Student: What is the most distinctive residue at this site?

Tutor: A tryptophan on one of the target's strands, whose broad ring offers both a packing surface and a hydrogen-bond donor. The target is a DUF6514 family protein from Dysosmobacter, possibly just one domain, and the binder is a nanobody.

Student: Here are the sequences, each numbered sequentially along its chain.

Target: MEKSLAGIAWCKGNPVHYYLLTEELENELKLYGVSVSYLGETAQTRGLTLSYQGAMRLLDLLRRGTVTPVTACDVVMDWLLDQD

Starting nanobody: QVQLQESGGGLVQAGGSLRLSCATSTHLSDIEFMAWFRQAPGKEREFVAVLQLSDGNTDYANSVKNRFTISRDNAKNTVYLQMNSLKPEDTAVYYCAADTSRNGVFNIPLLENWGQGTQVTVSS

Co-folded model of the target and the binder:
């Protein structure tokens, strides 16, 4: 599983880090997730989508909202339920 | 359409210091973020430091924390990377990047304004 920094927002003057999580499947497909870190806390959700563009849109949603680990899982779950 | 030009790279002994400069073609007030990345041979480009020009927020990669400092000079439209306590592992081409999007968040995949790079070589 690879973890790459995709963006940074600041909450009360401290950085919030947004990572793309990437897992390779046996058939050369990649499975994407997200991770959010703030003040030593981390919340992550692996294996959300096979769509790179979908994962990047989710990360943009998290960054623009300055979502922190405390609320990240709720935001990701809402995002999943709104997918058609 | 921001043009960026890095300078200040060179050869330095381990433990030494260098200061890199990134001159911009526009006023710094028109730029939201200025950042430094680096790329060693055979490796992917990696984040080093970022400065949010509107309110002074900064962040650093863990590998350079407390050794590197990003700063600015508005009169010269220039951003700097002060590199202290250099290690052979810091050997890389250093790139500056600018984000003019004004959306208040630093988005690495969407960075479109990059300099040409400056070589830093740290000998042991």
């Amino acid at each position: 599983m690879e973890k790459s920094l995709a963006g940074i927002a600041w909450c009360k003057g401290n950085p919030v880090h947004y990572y793309l999580l990437t897992e390779e499947l046996e058939n050369e497909l990649k499975l994407y997730g997200v991770s959010v870190s703030y003040l030593g806390e981390t919340a992550q959700t692996r294996g959300l989508t096979l769509s790179y563009q979908g994962a990047m849109r989710l990360l943009d949603l998290l960054r623009r909202g300055t979502v922190t680990p405390v609320t990240a899982c709720d935001v990701v779950m809402d995002w999943l339920l709104d997918q058609d | 359409q921001v043009q960026l030009q890095e300078s200040g790279g060179g050869l330095v002994q381990a433990g030494g210091s260098l200061r890199l400069s990134c001159a911009t073609s526009t006023h710094l007030s028109d730029i939201e973020f200025m950042a430094w990345f680096r790329q060693a041979p055979g490796k992917e480009r990696e984040f080093v430091a970022v400065l949010q020009l509107s309110d002074g927020n900064t962040d650093y990669a863990n590998s350079v924390k407390n050794r590197f400092t990003i700063s600015r000079d508005n009169a010269k439209n220039t951003v700097y990377l002060q590199m202290n306590s250099l290690k052979p592992e810091d050997t890389a081409v250093y790139y500056c990047a600018a984000d003019t999007s004004r959306n208040g968040v630093f988005n690495i995949p969407l960075l479109e304004n990059w300099g040409q790079g400056t070589q830093v070589t740290v000998s042991s």

How do they meet?

Tutor: All structures and outcomes here are computed, not measured in an assay. Binder CDR1 and CDR2 gather around that tryptophan, W10. CDR3 runs along the target's strand at A6 and I8 and reaches its helical M56 and R63. Each step mutates the running best and is compared with it.

Student: Does D55K/F106L leave binding intact?

Tutor: Yes, and predicted binding improves, so this becomes the running best. In CDR3, L106 keeps the phenylalanine's backbone hydrogen bond and packing with target I8. Position 55 in CDR2 has no lasting target contact with either charge. Leucine may fit more comfortably, but the contacts don't reveal which mutation helps.

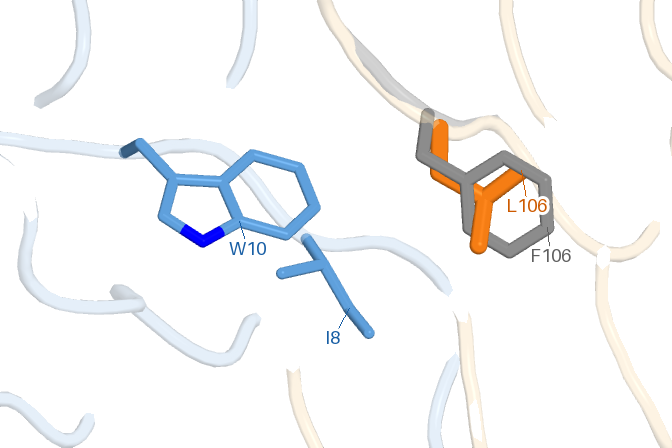
F106L beside target I8 and W10, with the old side chain gray, the new one orange and target residues blue. These views use one predicted model apiece and draw its polar contacts as dashes; a bond that most other predictions lack is treated as absent in the text.

Student: How does V105K/L106R affect the favourability of binding?

Tutor: It goes down sharply in the prediction, and no reliable pose emerges. Binder V105 lies against target A9 and R63, and L106 against I8. Positive charges near an arginine and a hydrophobic side chain are plausibly unwelcome, though either mutation could be responsible.

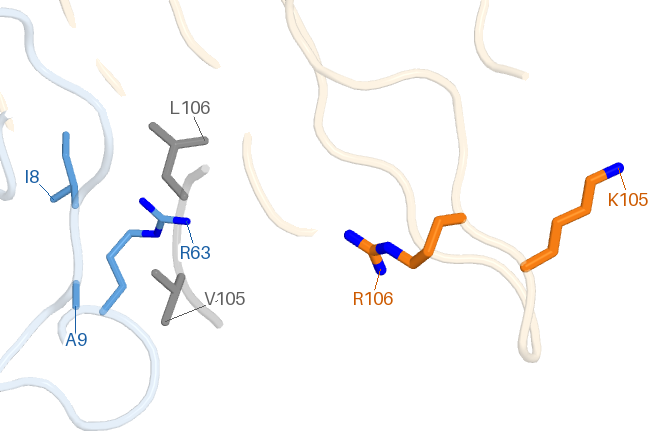
V105K/L106R laid onto the earlier design's pose, with target I8, A9 and R63.

Student: Does binding rise after F33I?

Tutor: No, predicted binding stays about flat, and the mutation is not kept. Isoleucine at this CDR1 position still rests on target W10, and binder Q52 joins it there. An aromatic ring seems dispensable here.

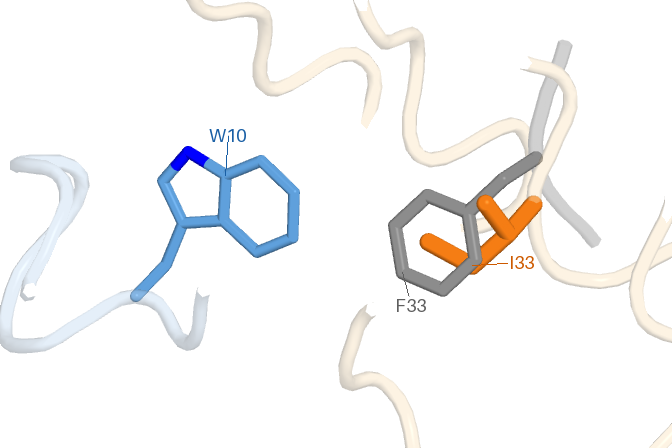
F33I beside target W10.

Student: How does D59N/L106V change binding?

Tutor: It badly erodes predicted binding, leaving no dependable pose. D59 in CDR2 touches target I8, P15 and H17 and hydrogen-bonds to that histidine. Asparagine removes its charge, while valine shortens the side chain that meets I8 from position 106. Either loss could matter.

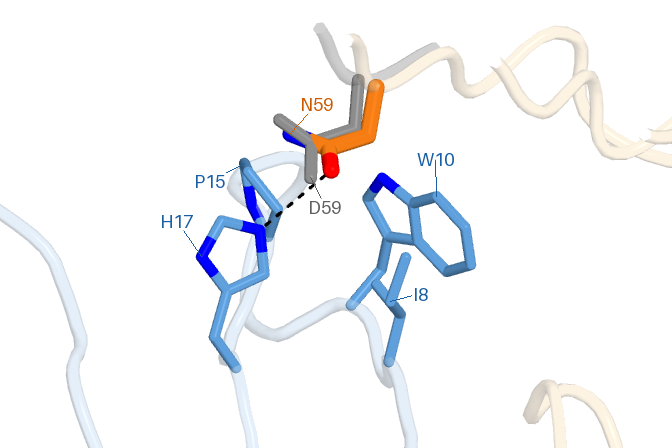
D59N with target I8, W10, P15 and H17.

Student: Does the V105I/L106W variant gain or lose affinity?

Tutor: It loses predicted affinity. Binder I105 touches target R63 and R64 but gives up A9. W106 still leans on target I8, yet the backbone hydrogen bond is gone. The extra bulk may push CDR3 away from the strand.

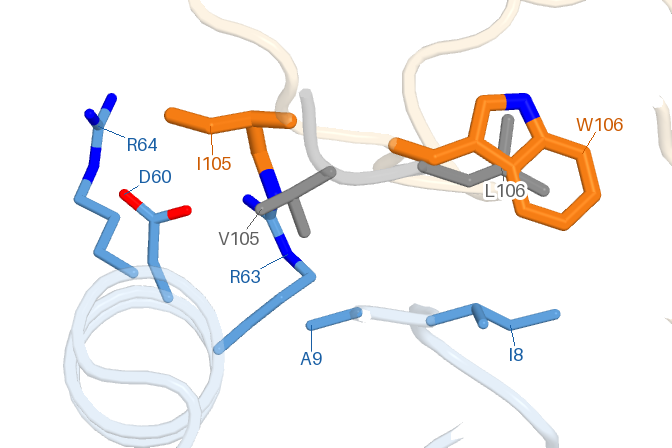
V105I/L106W with target I8, A9, D60, R63 and R64.

Student: Does T58L/L106T leave binding intact?

Tutor: No, it is predicted to impair binding. In CDR2, L58 retains the backbone hydrogen bond to target W10. Binder T106, however, gives up both packing and hydrogen bonding with I8 and touches R63 instead, while binder D59 stops packing against H17. I suspect the lost hold on I8, though neither mutation is tried alone.

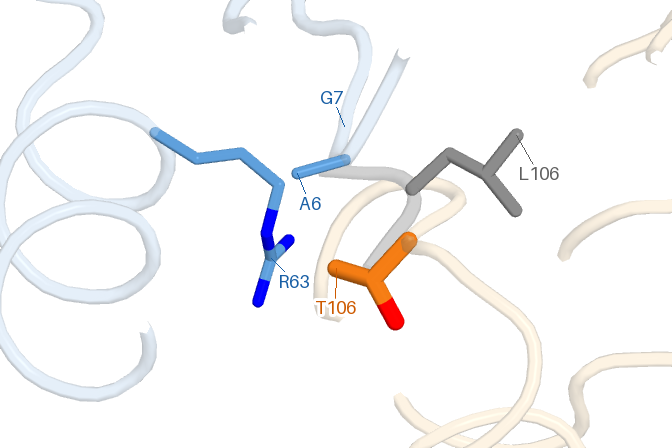
L106T with target A6, G7 and R63, the old binder laid onto the new pose.

Student: What does F33H/N103T do to the favourability of binding?

Tutor: It goes up in the prediction, and both mutations enter the running best. Binder H33 keeps the packing on target W10 and adds a hydrogen bond, which phenylalanine's side chain cannot make. Binder Q52 and D59 now touch W10 and N57 reaches target G13, although T58 loses its backbone bond to W10. In CDR3, N103 only grazes target R64, and T103 has no persistent contact. The histidine is an appealing explanation, but the credit belongs to the pair.

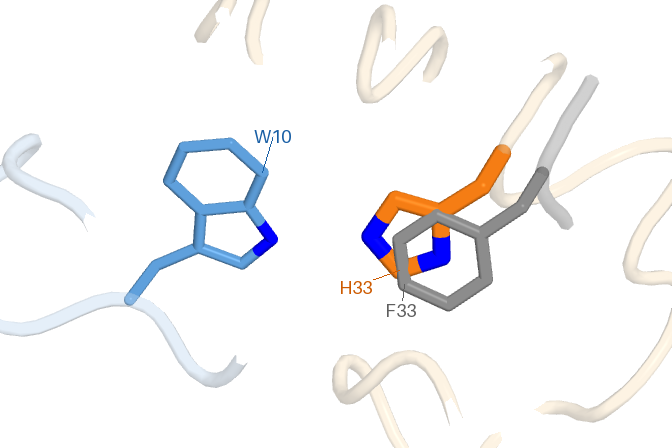
F33H beside target W10.

Student: Does binding rise after D59L/P109M?

Tutor: No, predicted binding falls steeply, with no trustworthy pose. Leucine cannot reproduce binder D59's hydrogen bond to target H17. Methionine replaces a compact CDR3 proline lying against target A6 and M56 with a long, flexible chain. Their effects cannot be separated.

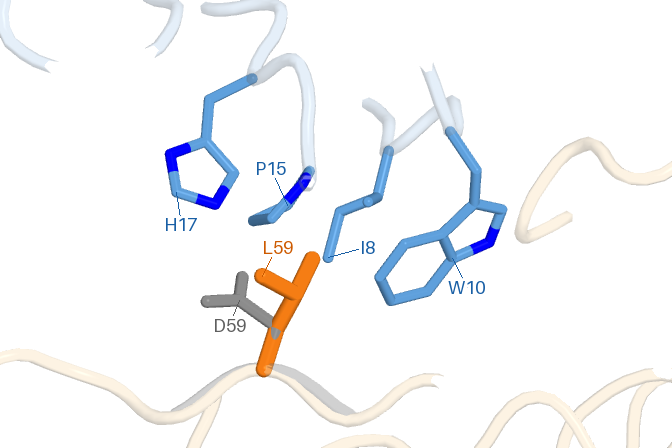
D59L laid onto the earlier design's pose, with target I8, W10, P15 and H17.

Student: Briefly, how does N107D/P109G change binding?

Tutor: It leaves predicted binding about as is, and the running best stands. In CDR3, D107 keeps the asparagine's packing on target R63 and adds a salt bridge, but it also sits near the target's negative D60. Binder G109 merely brushes A6 and loses M56. Gains and losses may cancel, or all may be small.

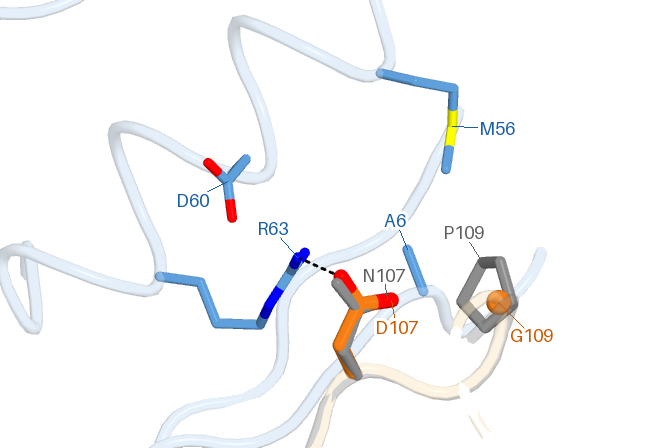
N107D/P109G with target A6, M56, D60 and R63.

Student: Does N57Y/D59P gain or lose affinity?

Tutor: It loses a great deal of predicted affinity, and the pose becomes uncertain. Tyrosine adds bulk where binder N57 meets target W10 and G13. Proline removes the carboxylate that bonds to target H17 and constrains the CDR2 backbone.

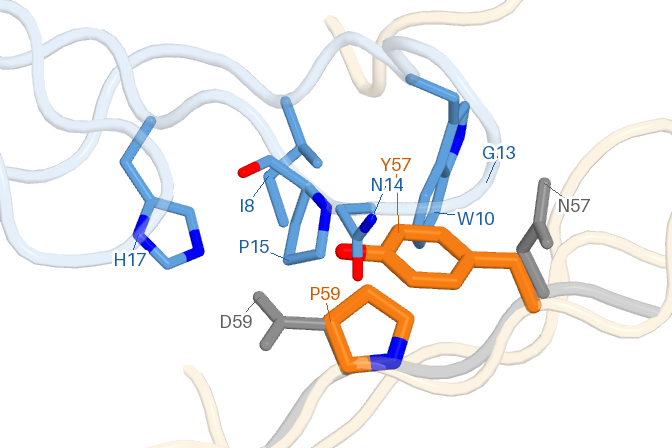
N57Y/D59P laid onto the earlier design's pose, with target I8, W10, G13, N14, P15 and H17.

Student: Does D59P alone leave binding intact?

Tutor: No, it severely impairs predicted binding, again without a reliable pose. So the proline suffices to explain the previous step, and N57Y remains unjudged. Binder D59 lies against target W10 and P15 while bonding to H17. Every variant replacing it fares very poorly, which suggests the aspartate matters, though proline could also distort the backbone.

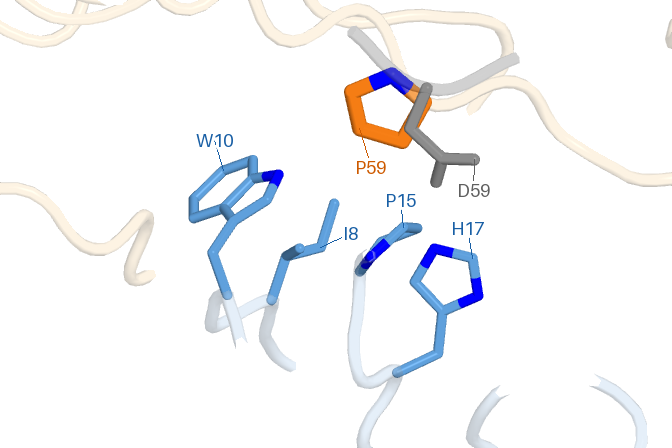
D59P with target I8, W10, P15 and H17.

Student: How is the favourability of binding affected by N57R/I108N?

Tutor: It drops heavily in the prediction, and no convincing pose is found. I108 in CDR3 covers target L5 and A6 and shares a backbone hydrogen bond with A6. Polar asparagine is probably a poor match for that patch, but the long, charged arginine near target W10 and G13 may contribute too.

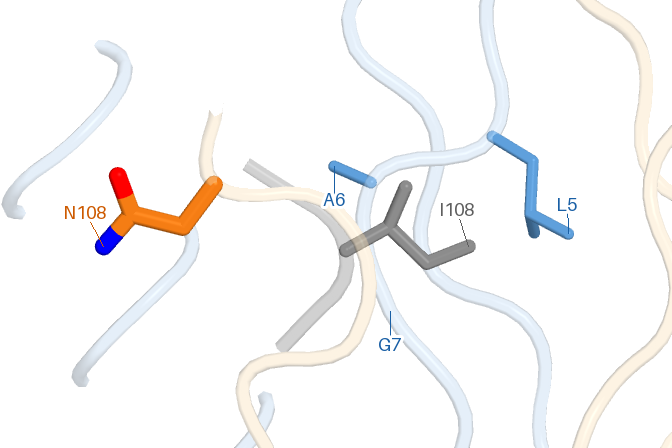
I108N laid onto the earlier design's pose, with target L5, A6 and G7.

Student: Does binding rise after V105T?

Tutor: Yes, predicted binding rises greatly, making this the running best. Threonine has nearly valine's shape, with a hydroxyl in place of one methyl. Binder T105 keeps the packing on target A9 and R63 and adds a hydrogen bond to R63. The mutation comes alone, so it earns the credit, probably by supplying a polar partner without disturbing the fit.

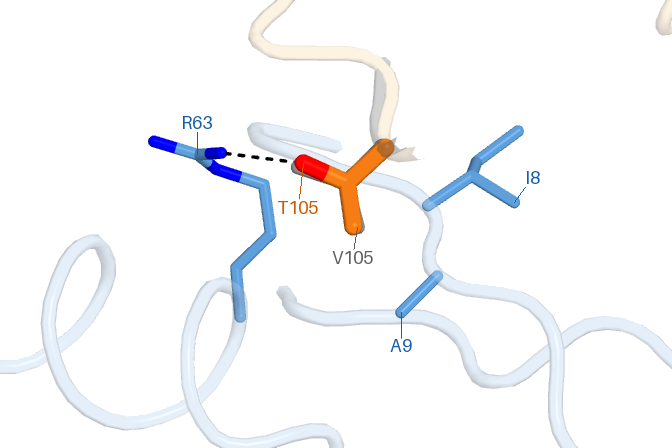
V105T with target I8, A9 and R63.

Student: In short, what does G104E do to binding?

Tutor: It leaves predicted binding essentially as is, and is not carried forward. Glycine and glutamate alike only skim target W10 from this CDR3 position, so the new charge apparently finds no partner.

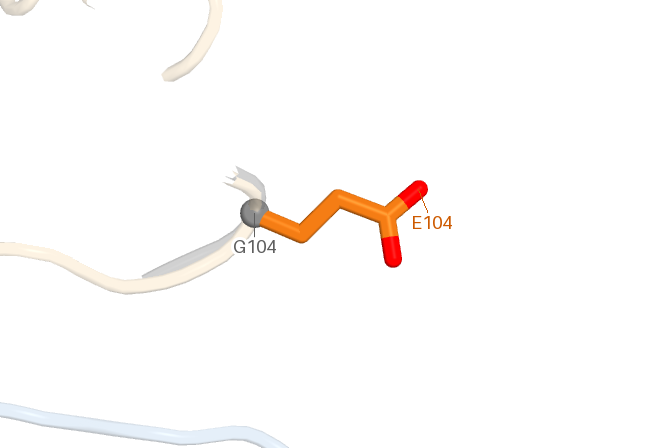
G104E, with no target residue close enough to be drawn.

Student: Does the I108E variant gain or lose affinity?

Tutor: It loses much of its predicted affinity. Binder E108 keeps the backbone hydrogen bond to target A6, but the packing on L5 and A6 disappears, as does binder D59's packing on H17. The backbone bond seems insufficient without a hydrophobic side chain covering that patch.

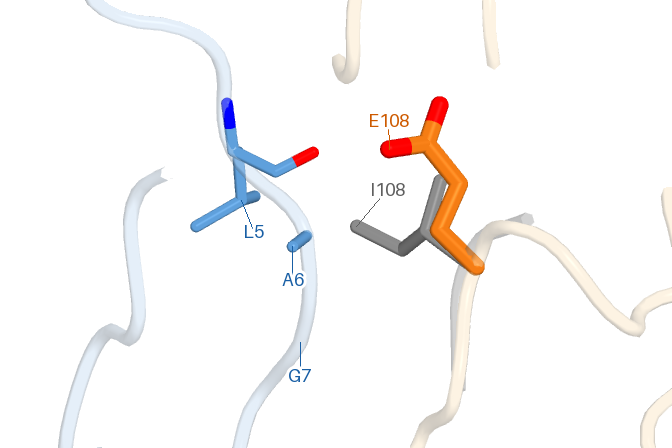
I108E with target L5, A6 and G7.

Student: Does L106M/I108F leave binding intact?

Tutor: No, predicted binding suffers. Both backbone bonds survive, and binder F108 extends beyond target L5 and A6 to G7 and I8. But binder M106 no longer packs on I8, and P109 loses A6. The ring may crowd its neighbours, or methionine may fit less well. Either way, a wider reach need not mean a better design.

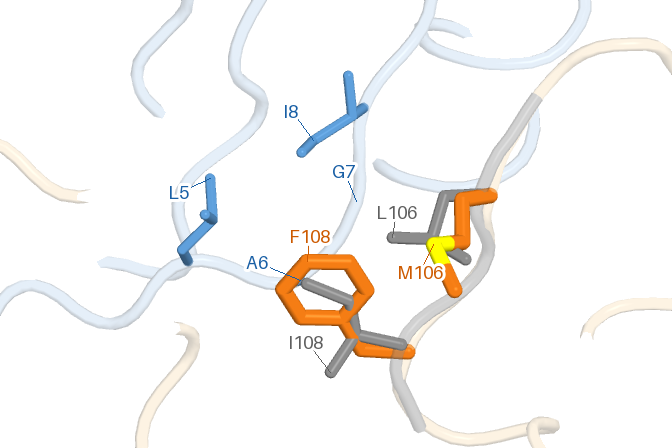
L106M/I108F with target L5, A6, G7 and I8.

Student: How does N57L/N107T affect the favourability of binding?

Tutor: It goes down in the prediction. Binder L57 touches target W10 and G13 just as asparagine does, and T107 keeps the packing on R63 while adding a hydrogen bond to it. These contacts don't explain the decline.

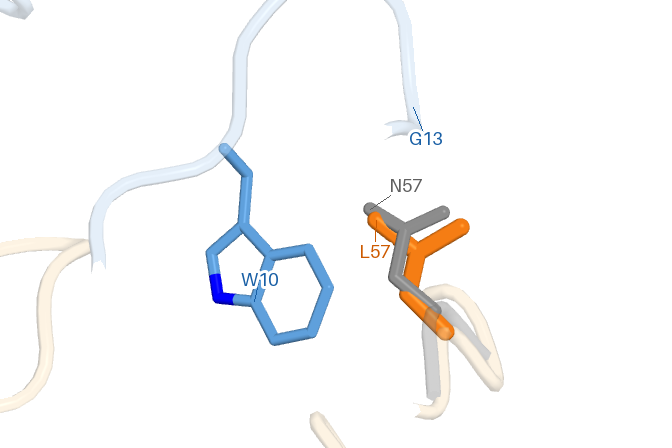
N57L with target W10 and G13.

Student: Does binding rise after G104Y/L106D?

Tutor: No, predicted binding falls a long way, and the pose shifts. Binder D106 has no stable target contact, while Y104 settles against target R64. Binder V50 picks up I8, and N107 bonds to D60 and R63, but binder F47, N57 and D59 lose their packing on I8, G13 and H17 respectively. A charge beside hydrophobic I8 plausibly dislodges the loop, although the tyrosine may share the blame.

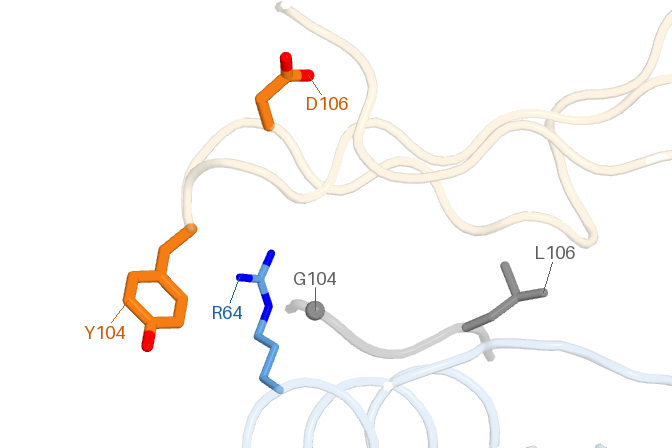
G104Y/L106D with target R64, the old binder laid onto the new pose.

Student: Which design comes out best overall?

Tutor: The one carrying F33H/D55K/N103T/V105T/F106L. It has a confidently modelled interface and is predicted to bind far better than the start.

Final nanobody: QVQLQESGGGLVQAGGSLRLSCATSTHLSDIEHMAWFRQAPGKEREFVAVLQLSKGNTDYANSVKNRFTISRDNAKNTVYLQMNSLKPEDTAVYYCAADTSRTGTLNIPLLENWGQGTQVTVSS

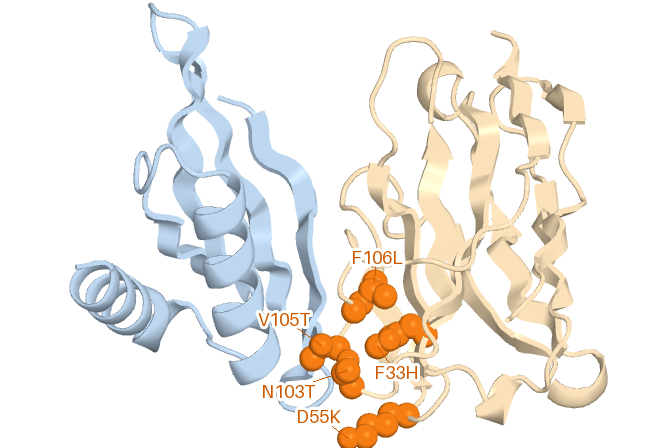
The whole final complex, with the target pale blue, the binder pale orange and the side chains that differ from the start as orange spheres.

Student: So what does this target want from a binder?

Tutor: The predictions favor a CDR3 that pairs its backbone with target A6 and I8 and covers that strand with medium-sized hydrophobic side chains: leucine at binder 106 and isoleucine at 108. Framework F47 adds packing on target L5 and I8, and binder P109 meets A6 and M56. At binder 105, they favor threonine, which fits against A9 and hydrogen-bonds to R63.

Around target W10, the favored arrangement has histidine at binder 33, supported by V50, Q52 and N57, with aspartate at 59 bonding to target H17. Binder 104 tolerates glutamate, and 55 and 103 make no steady contact.

The predictions argue against replacing binder D59 or putting charged, polar or bulkier residues at 106 and 108, though much of that evidence comes from paired mutations. An extra bond to target R63 is no guarantee either, since the variants adding one from binder 107 bring no predicted gain. The clearest improvement comes from adding a hydrogen bond while preserving the existing packing.